# Designing a nanobody against arsenate reductase

The target is arsenate reductase from Pseudomonadota: MSRKVTIYHNPRCSKSRETLALLKDKGVEPEVVLYLDTPPDADTLKQLLKQLGFSSARQLMRHKEDLYRELILADPALTEDQLIAAMIDNPRLIERPIVVNEKGARIGRPPEAVLEILP

The starting nanobody, numbered sequentially along its chain, is: EVQLLESGGGLVQPGGSLRLSCAASGFTFSSYAMSWVRQAPGKGPEWVSGIGSSSSTTYYADSVKGRFTISRDNSKNTLYLQMNSLRAEDTAVYYCARYSLTSSGGLSVYRGQGTLVTVSS

Co-folded model of the target and the binder:
Amino acid sequence: MSRKVTIYHNPRCSKSRETLALLKDKGVEPEVVLYLDTPPDADTLKQLLKQLGFSSARQLMRHKEDLYRELILADPALTEDQLIAAMIDNPRLIERPIVVNEKGARIGRPPEAVLEILP
Amino acid sequence: EVQLLESGGGLVQPGGSLRLSCAASGFTFSSYAMSWVRQAPGKGPEWVSGIGSSSSTTYYADSVKGRFTISRDNSKNTLYLQMNSLRAEDTAVYYCARYSLTSSGGLSVYRGQGTLVTVSS
């Protein structure tokens, strides 16, 4: 049976669309998660950070998003749980796209980075 | 209720100094990390400095390193910011801030009303 590949996707984002197209060009039909409509929970975000090899939730955040400044997320006194809570309440903060399979996860920036975890 | 009251702002010439204070009440001050945040007219908030619940860990934005010193006195429930070598770009309303998780698992930021610092010749 085909291996499960998941993409956390925003159809309004060019890099997210390019990454989805690249997966399809490689013969992959991923499960598409529209994370802005169905936000990941805390356990999912913690697992994604582990699969991405990130040591801080800040590495998964869009630092140019206005909410990043408005919630003062650059403050180093914020704990990892507080940063994760900010992404749960405000999924626009989550960097995209994220491609996940049993090998791990990659952010498709550039889109070709996701090829590292394909068979 | 959580209350934070900033004071010590004013008009000062470039190169001058001010010491800001933040009086905290309604929570166990010694259990929380605290921060200073500023907001220049027409701009979004900018993090300035932070201090851990003990006084041993301090953080500074690059724009203020070497000029500003954060401190706290847990016995007086008071946070301080010593601002030296002030520049025109330091003009802003300064707030002390405390973070909390909401019951829904979100992030909440508590700030006082702020104190205005104006640096002008």

All structures and binding effects here are computed rather than measured, so they may be mistaken.

## The target's D75 and its surroundings

What happens if the nanobody takes both S35H in CDR1 and Y59L in CDR2? The design is expected to be a much weaker binder than the start, which remains the parent sequence, the best so far and the base for further substitutions. Originally, S35 hydrogen-bonds to target D75 and Y59 rests against target P76; the variant cannot be placed reliably. Histidine may be too bulky for the serine's space, though either substitution could be responsible.

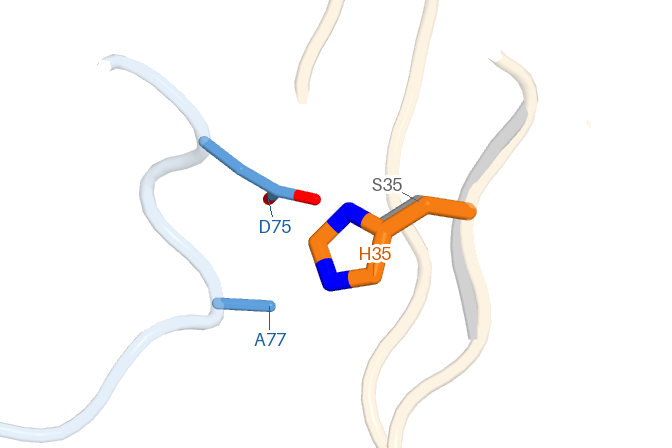
S35H overlaid on the parent's pose, with the old side chain gray, the new one orange, and target D75 and A77 blue. Dashes in these pictures mark polar contacts in a single prediction; some don't hold up in repeat predictions, and the text doesn't count them.

How does L107D in CDR3 fare? A weaker binder is expected, so the leucine stays. It lies against target L78, Q82 and A86, whereas the aspartate design has no dependable pose. A short, charged side chain is probably a poor replacement on this partly hydrophobic patch.

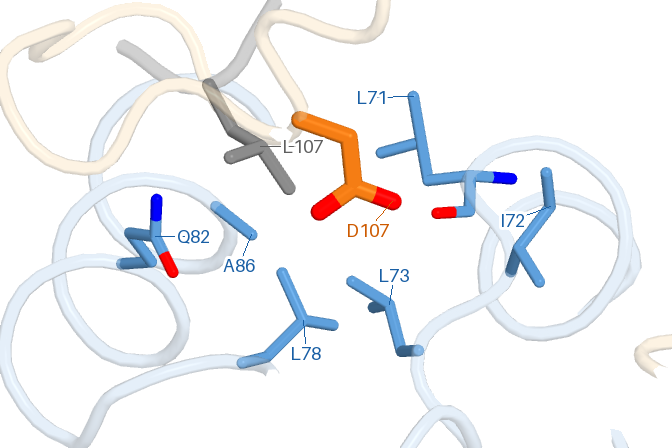
L107D overlaid on the parent's pose, with target residues including L78, Q82 and A86.

Does Y59E in CDR2 make a difference? Predicted binding is about the same, and the parent sequence is kept. Glutamate leans on target P76 as tyrosine does, although binder W47 loses its contact with target I72. The aromatic ring at position 59 appears dispensable.

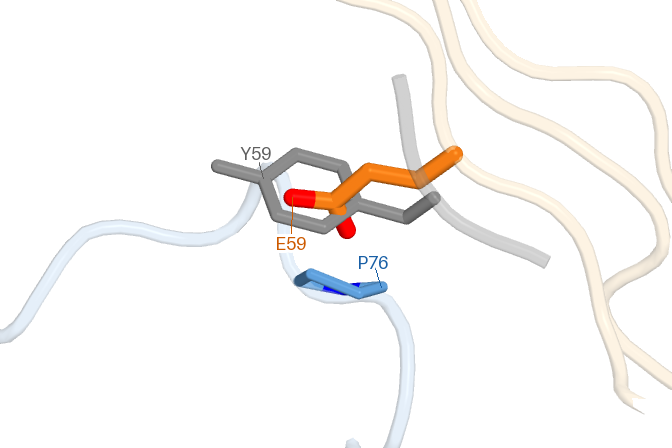
Y59E beside target P76.

What about S35K in CDR1? This design is expected to be a weaker binder and is set aside. Lysine might seem a natural partner for target D75, but the serine's hydrogen bond gives way to an uncertain binding arrangement. Size and geometry may matter more here than opposite charge.

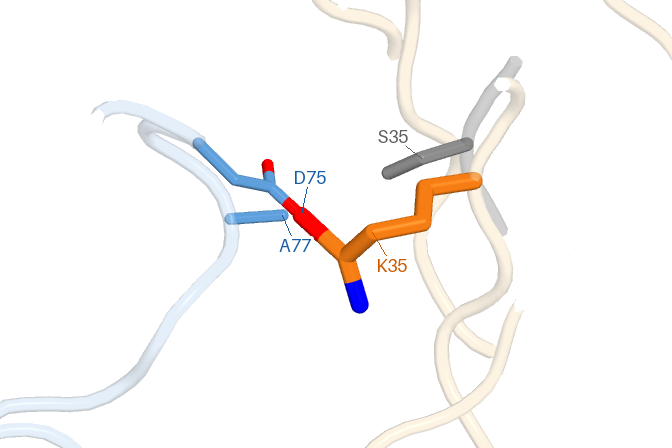
S35K with target D75 and A77.

## The nanobody's CDR3 and CDR1 loops

What does G106E do in CDR3? It is expected to make a weaker binder, and the parent sequence stands. Glycine only grazes target A85 and D89, and with glutamate the complex is no longer modelled with confidence. Repulsion between the new carboxylate and D89 is a plausible cause.

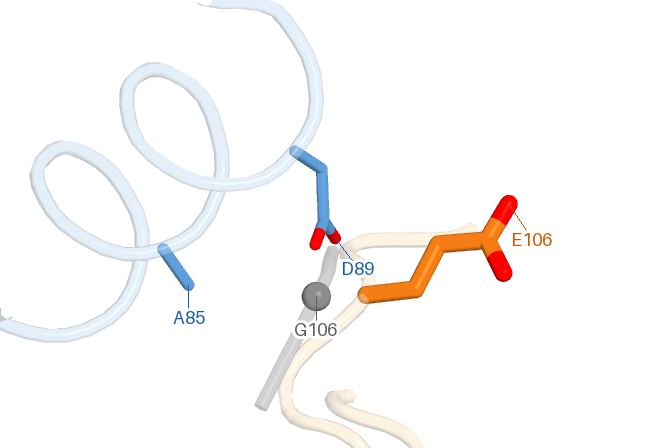
G106E with target A85 and D89.

Suppose CDR3 takes two larger, hydrophobic side chains, through L101F and G106M? The expectation is a weaker binder, so neither is kept. In the parent sequence, L101 sits against target Q82 while G106 skims A85 and D89. The variant's placement is too uncertain to show whether either side chain crowds the target helix.

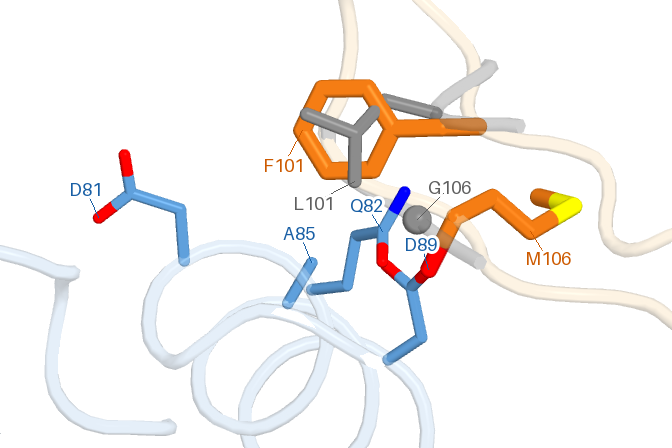
L101F and G106M with target D81, Q82, A85 and D89.

How do S35G in CDR1 and G105D in CDR3 work together? They yield what is expected to be a much weaker binder, and both are dropped. Glycine lacks the hydroxyl that bonds to target D75, while aspartate adds a charge where G105 lightly brushes target A85. Either could hurt, and no trustworthy pose emerges to tell them apart.

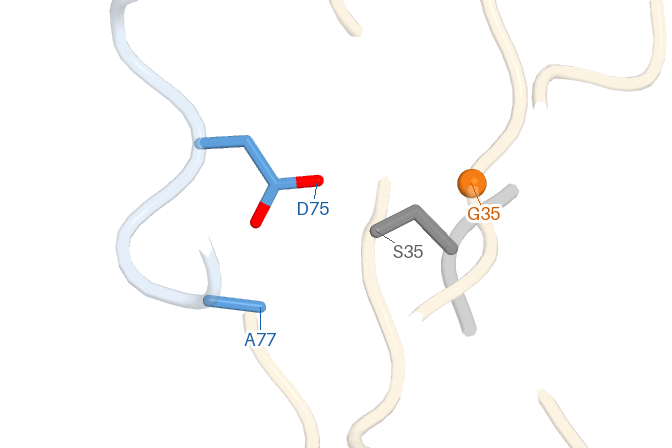
S35G with target D75 and A77.

What follows from G106T in CDR3? The design is expected to bind about as well as the parent sequence, which stays in place. Threonine keeps only a faint contact with target D89, losing glycine's brush with A85, and binder L107 comes away from target A86. Position 106 apparently accepts a small neutral side chain without gaining from it.

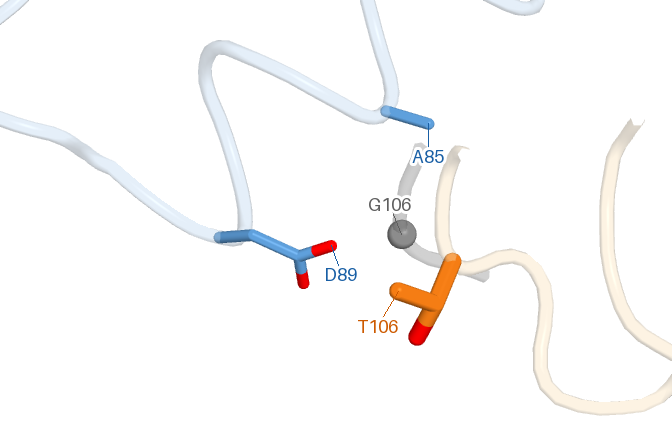
G106T with target A85 and D89.

And Y99T, near the start of CDR3? A weaker binder is expected, so tyrosine is retained. Y99 hydrogen-bonds to target D75 and packs against both D75 and L78, while the threonine design finds no clear way to sit. Threonine also carries a hydroxyl, but probably lacks the reach and broad surface to do both jobs.

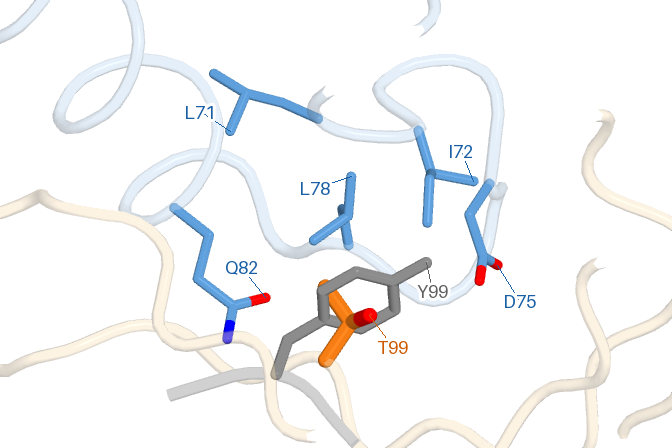
Y99T overlaid on the parent's pose, with target residues including D75 and L78.

Does a positive charge in CDR3, through G106K, change things? Expected binding is essentially unchanged, and the substitution is not carried forward. Unlike glycine, lysine packs against target D89 and forms a salt bridge with it. However, binder P45 loses target E70 and binder L107 loses target L78. These losses may offset the gain, and salt bridges exposed to water often add little.

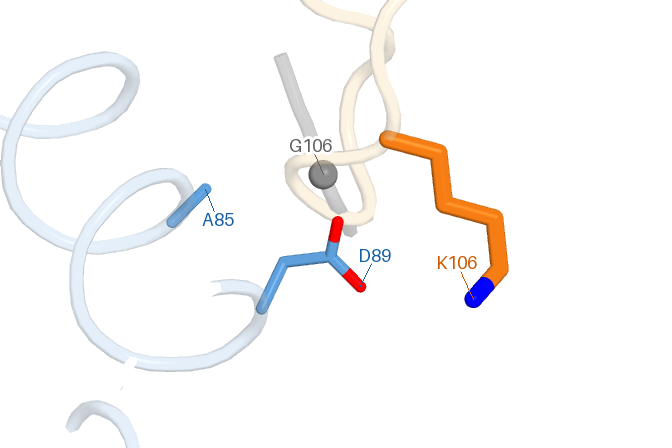
G106K with target A85 and D89.

## The target loop from I72 to L78

What comes of V109L, at the far end of CDR3? This is expected to be a comparable binder, so the parent sequence stands. Leucine settles against target L71 and I72, which valine hardly reaches. Binder Y99 trades its hydrogen bond to target D75 for bonds to the backbone of L71 and I72, and binder L107 exchanges target L78 for A85. The contacts seem to be rearranged without net benefit.

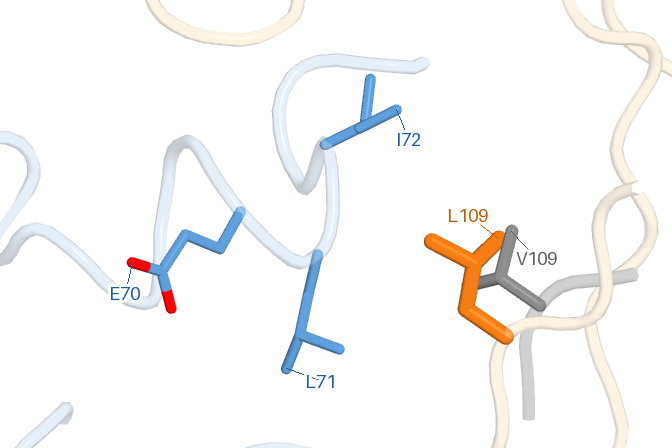
V109L with target E70, L71 and I72.

What if A33V accompanies S35K in CDR1? The pair is expected to give a weaker binder and is discarded. In the parent sequence, A33 just reaches target A77 and S35 bonds to D75; the variant has no reliable placement. The outcome resembles that of S35K alone, so valine shows no sign of compensating for lysine.

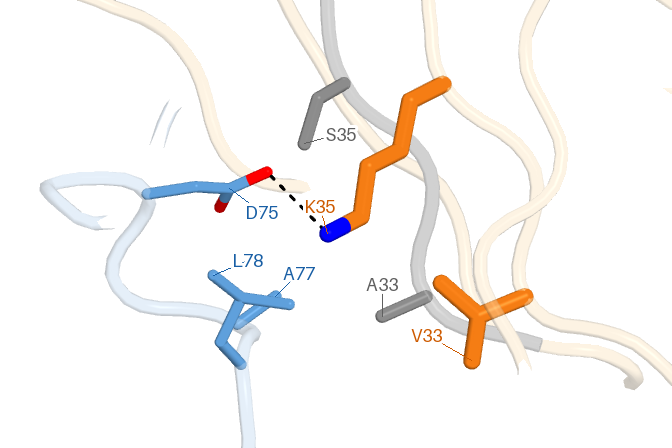
S35K and A33V with target D75, A77 and L78.

How does CDR3 respond to Y99K with S100P? A much weaker binder is expected, and the parent sequence is unchanged. Lysine removes the aromatic side chain that meets target D75 and L78, while proline restricts the backbone where serine makes glancing contact with target Q82. Both could disturb the loop, but the pose is uncertain and their effects cannot be separated.

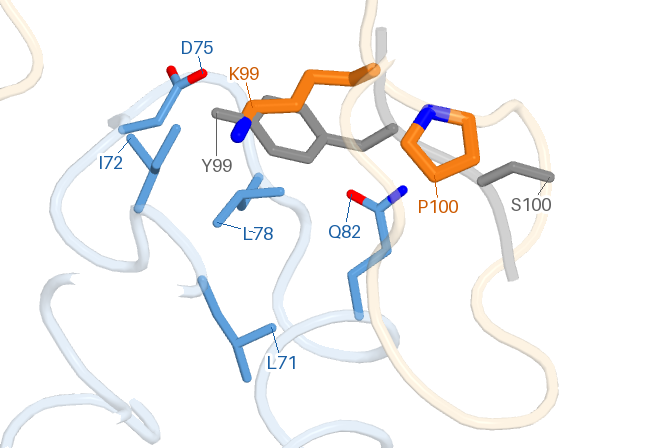
Y99K and S100P with target residues including D75, L78 and Q82.

What about Y99D alone? The design is expected to be a much weaker binder and is not kept. No convincing complex replaces the one in which tyrosine contacts target D75 and L78. Aspartate gives up the ring, as threonine does, and would also bring negative charge near D75, which may explain the larger loss.

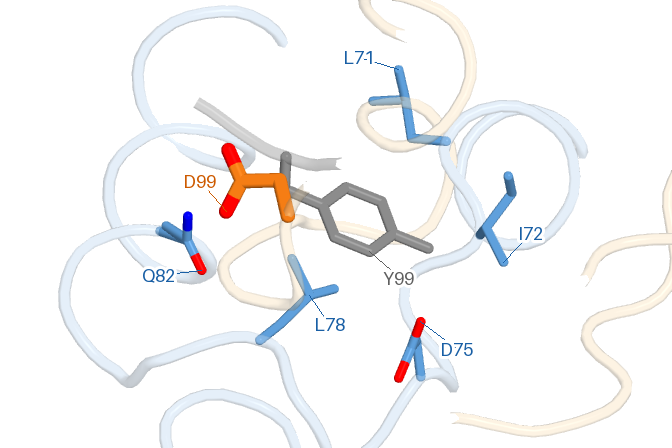
Y99D overlaid on the parent's pose, with target residues including D75 and L78.

## CDR3 and the target's helices

What happens when adjacent CDR3 glycines are replaced through G105Y and G106R? The result is expected to be a stronger binder and becomes the parent sequence. Where G105 only skims target A85, tyrosine lies against A42, I84, A85 and I88 and hydrogen-bonds to D81. R106 forms a salt bridge with target D89, while binder L107 loses target A86.

Covering a hydrophobic patch with a ring is an appealing explanation, especially since G106K reaches D89 without a predicted gain. Still, neither substitution is tried alone, so the credit belongs to the pair.

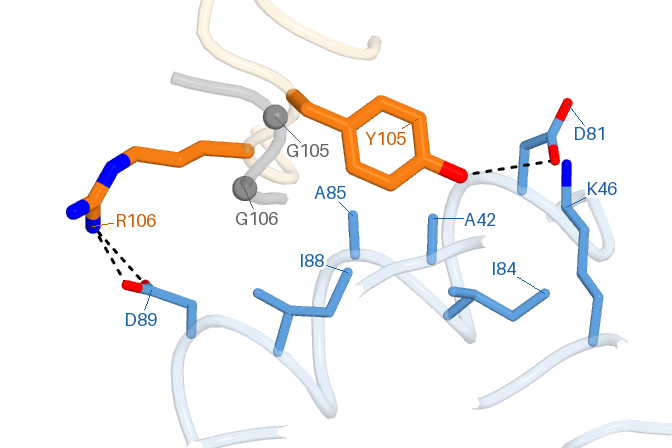
G105Y and G106R with target residues including A42, D81, I84, A85, I88 and D89.

What does adding S108R in CDR3 do? This design is expected to be a much stronger binder, and it takes over as the parent sequence. Neither serine nor arginine makes a lasting contact with the target, so the contacts do not explain the gain.

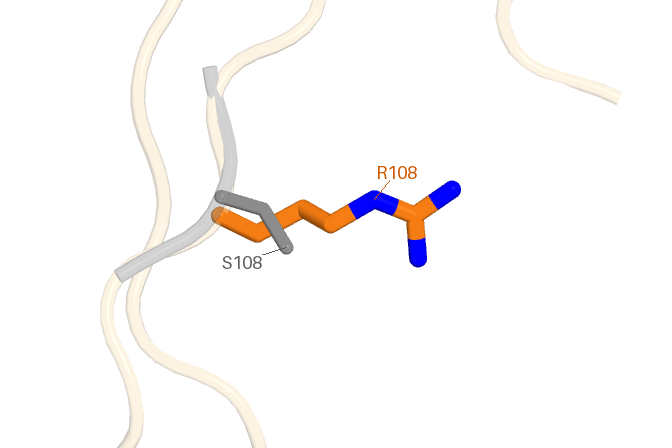
S108R, with no target residue near enough to be drawn.

How do Y99H and R108G, both in CDR3, compare with that parent sequence? Together they are expected to make a much weaker binder, so neither is adopted. The nanobody sits differently: H99 rests on target L71 and I72, whereas Y99 bonds to D75 and packs against D75, A77 and L78. Position 108 has no persistent target contact either way. Both positions matter in earlier designs, so either substitution could contribute.

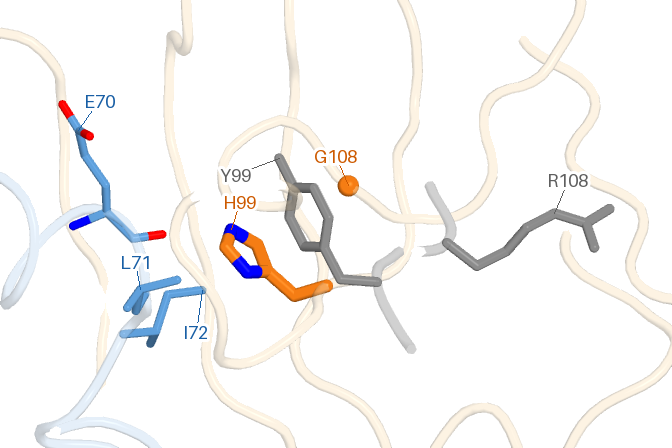
Y99H and R108G, with the old binder overlaid on the new pose, beside target E70, L71 and I72.

What is the effect of Y105F, which removes a hydroxyl from CDR3? An about equally strong binder is expected, and the parent sequence keeps its tyrosine. Phenylalanine loses the hydrogen bond to target D81 but preserves the packing against A42, D81, I84, A85 and I88. This suggests that the ring does most of the work at this position.

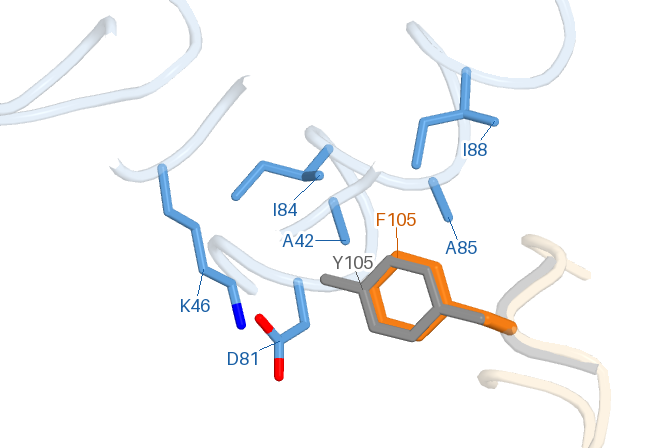
Y105F with target A42, K46, D81, I84, A85 and I88.

## The whole interface

The best design carries G105Y, G106R and S108R. Its interface is modelled with confidence, and it is expected to be a much stronger binder than the start.

Its sequence is: EVQLLESGGGLVQPGGSLRLSCAASGFTFSSYAMSWVRQAPGKGPEWVSGIGSSSSTTYYADSVKGRFTISRDNSKNTLYLQMNSLRAEDTAVYYCARYSLTSSYRLRVYRGQGTLVTVSS

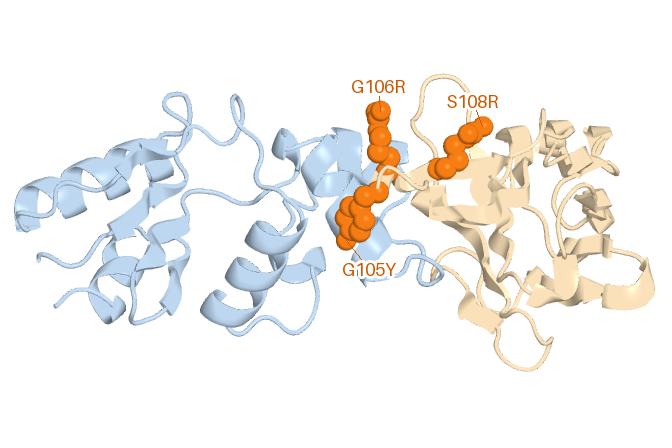
The final complex, with the target pale blue, the binder pale orange and the side chains that differ from the start as orange spheres.

Along the target's loop, the predictions favor a small serine at binder position 35 and a tyrosine at 99, both hydrogen-bonded to target D75. The nanobody's framework, never varied here, also takes part: W47 bonds to target D75 and covers P76, V37 meets I72, and P45 lies against R69, E70 and I72. Binder position 59 tolerates glutamate, and 109 tolerates leucine.

Toward the target's helices, the predictions favor an aromatic ring at binder position 105, over target A42, I84, A85 and I88, combined with arginine at 106 beside target D89. They also favor keeping binder L107 against target L78 and Q82, with L101 alongside, and placing arginine at 108 for reasons the contacts leave open. The changes to avoid, by these predictions, are long or bulky side chains at 35, loss of the tyrosine at 99, and negative charge at 99, 106 or 107.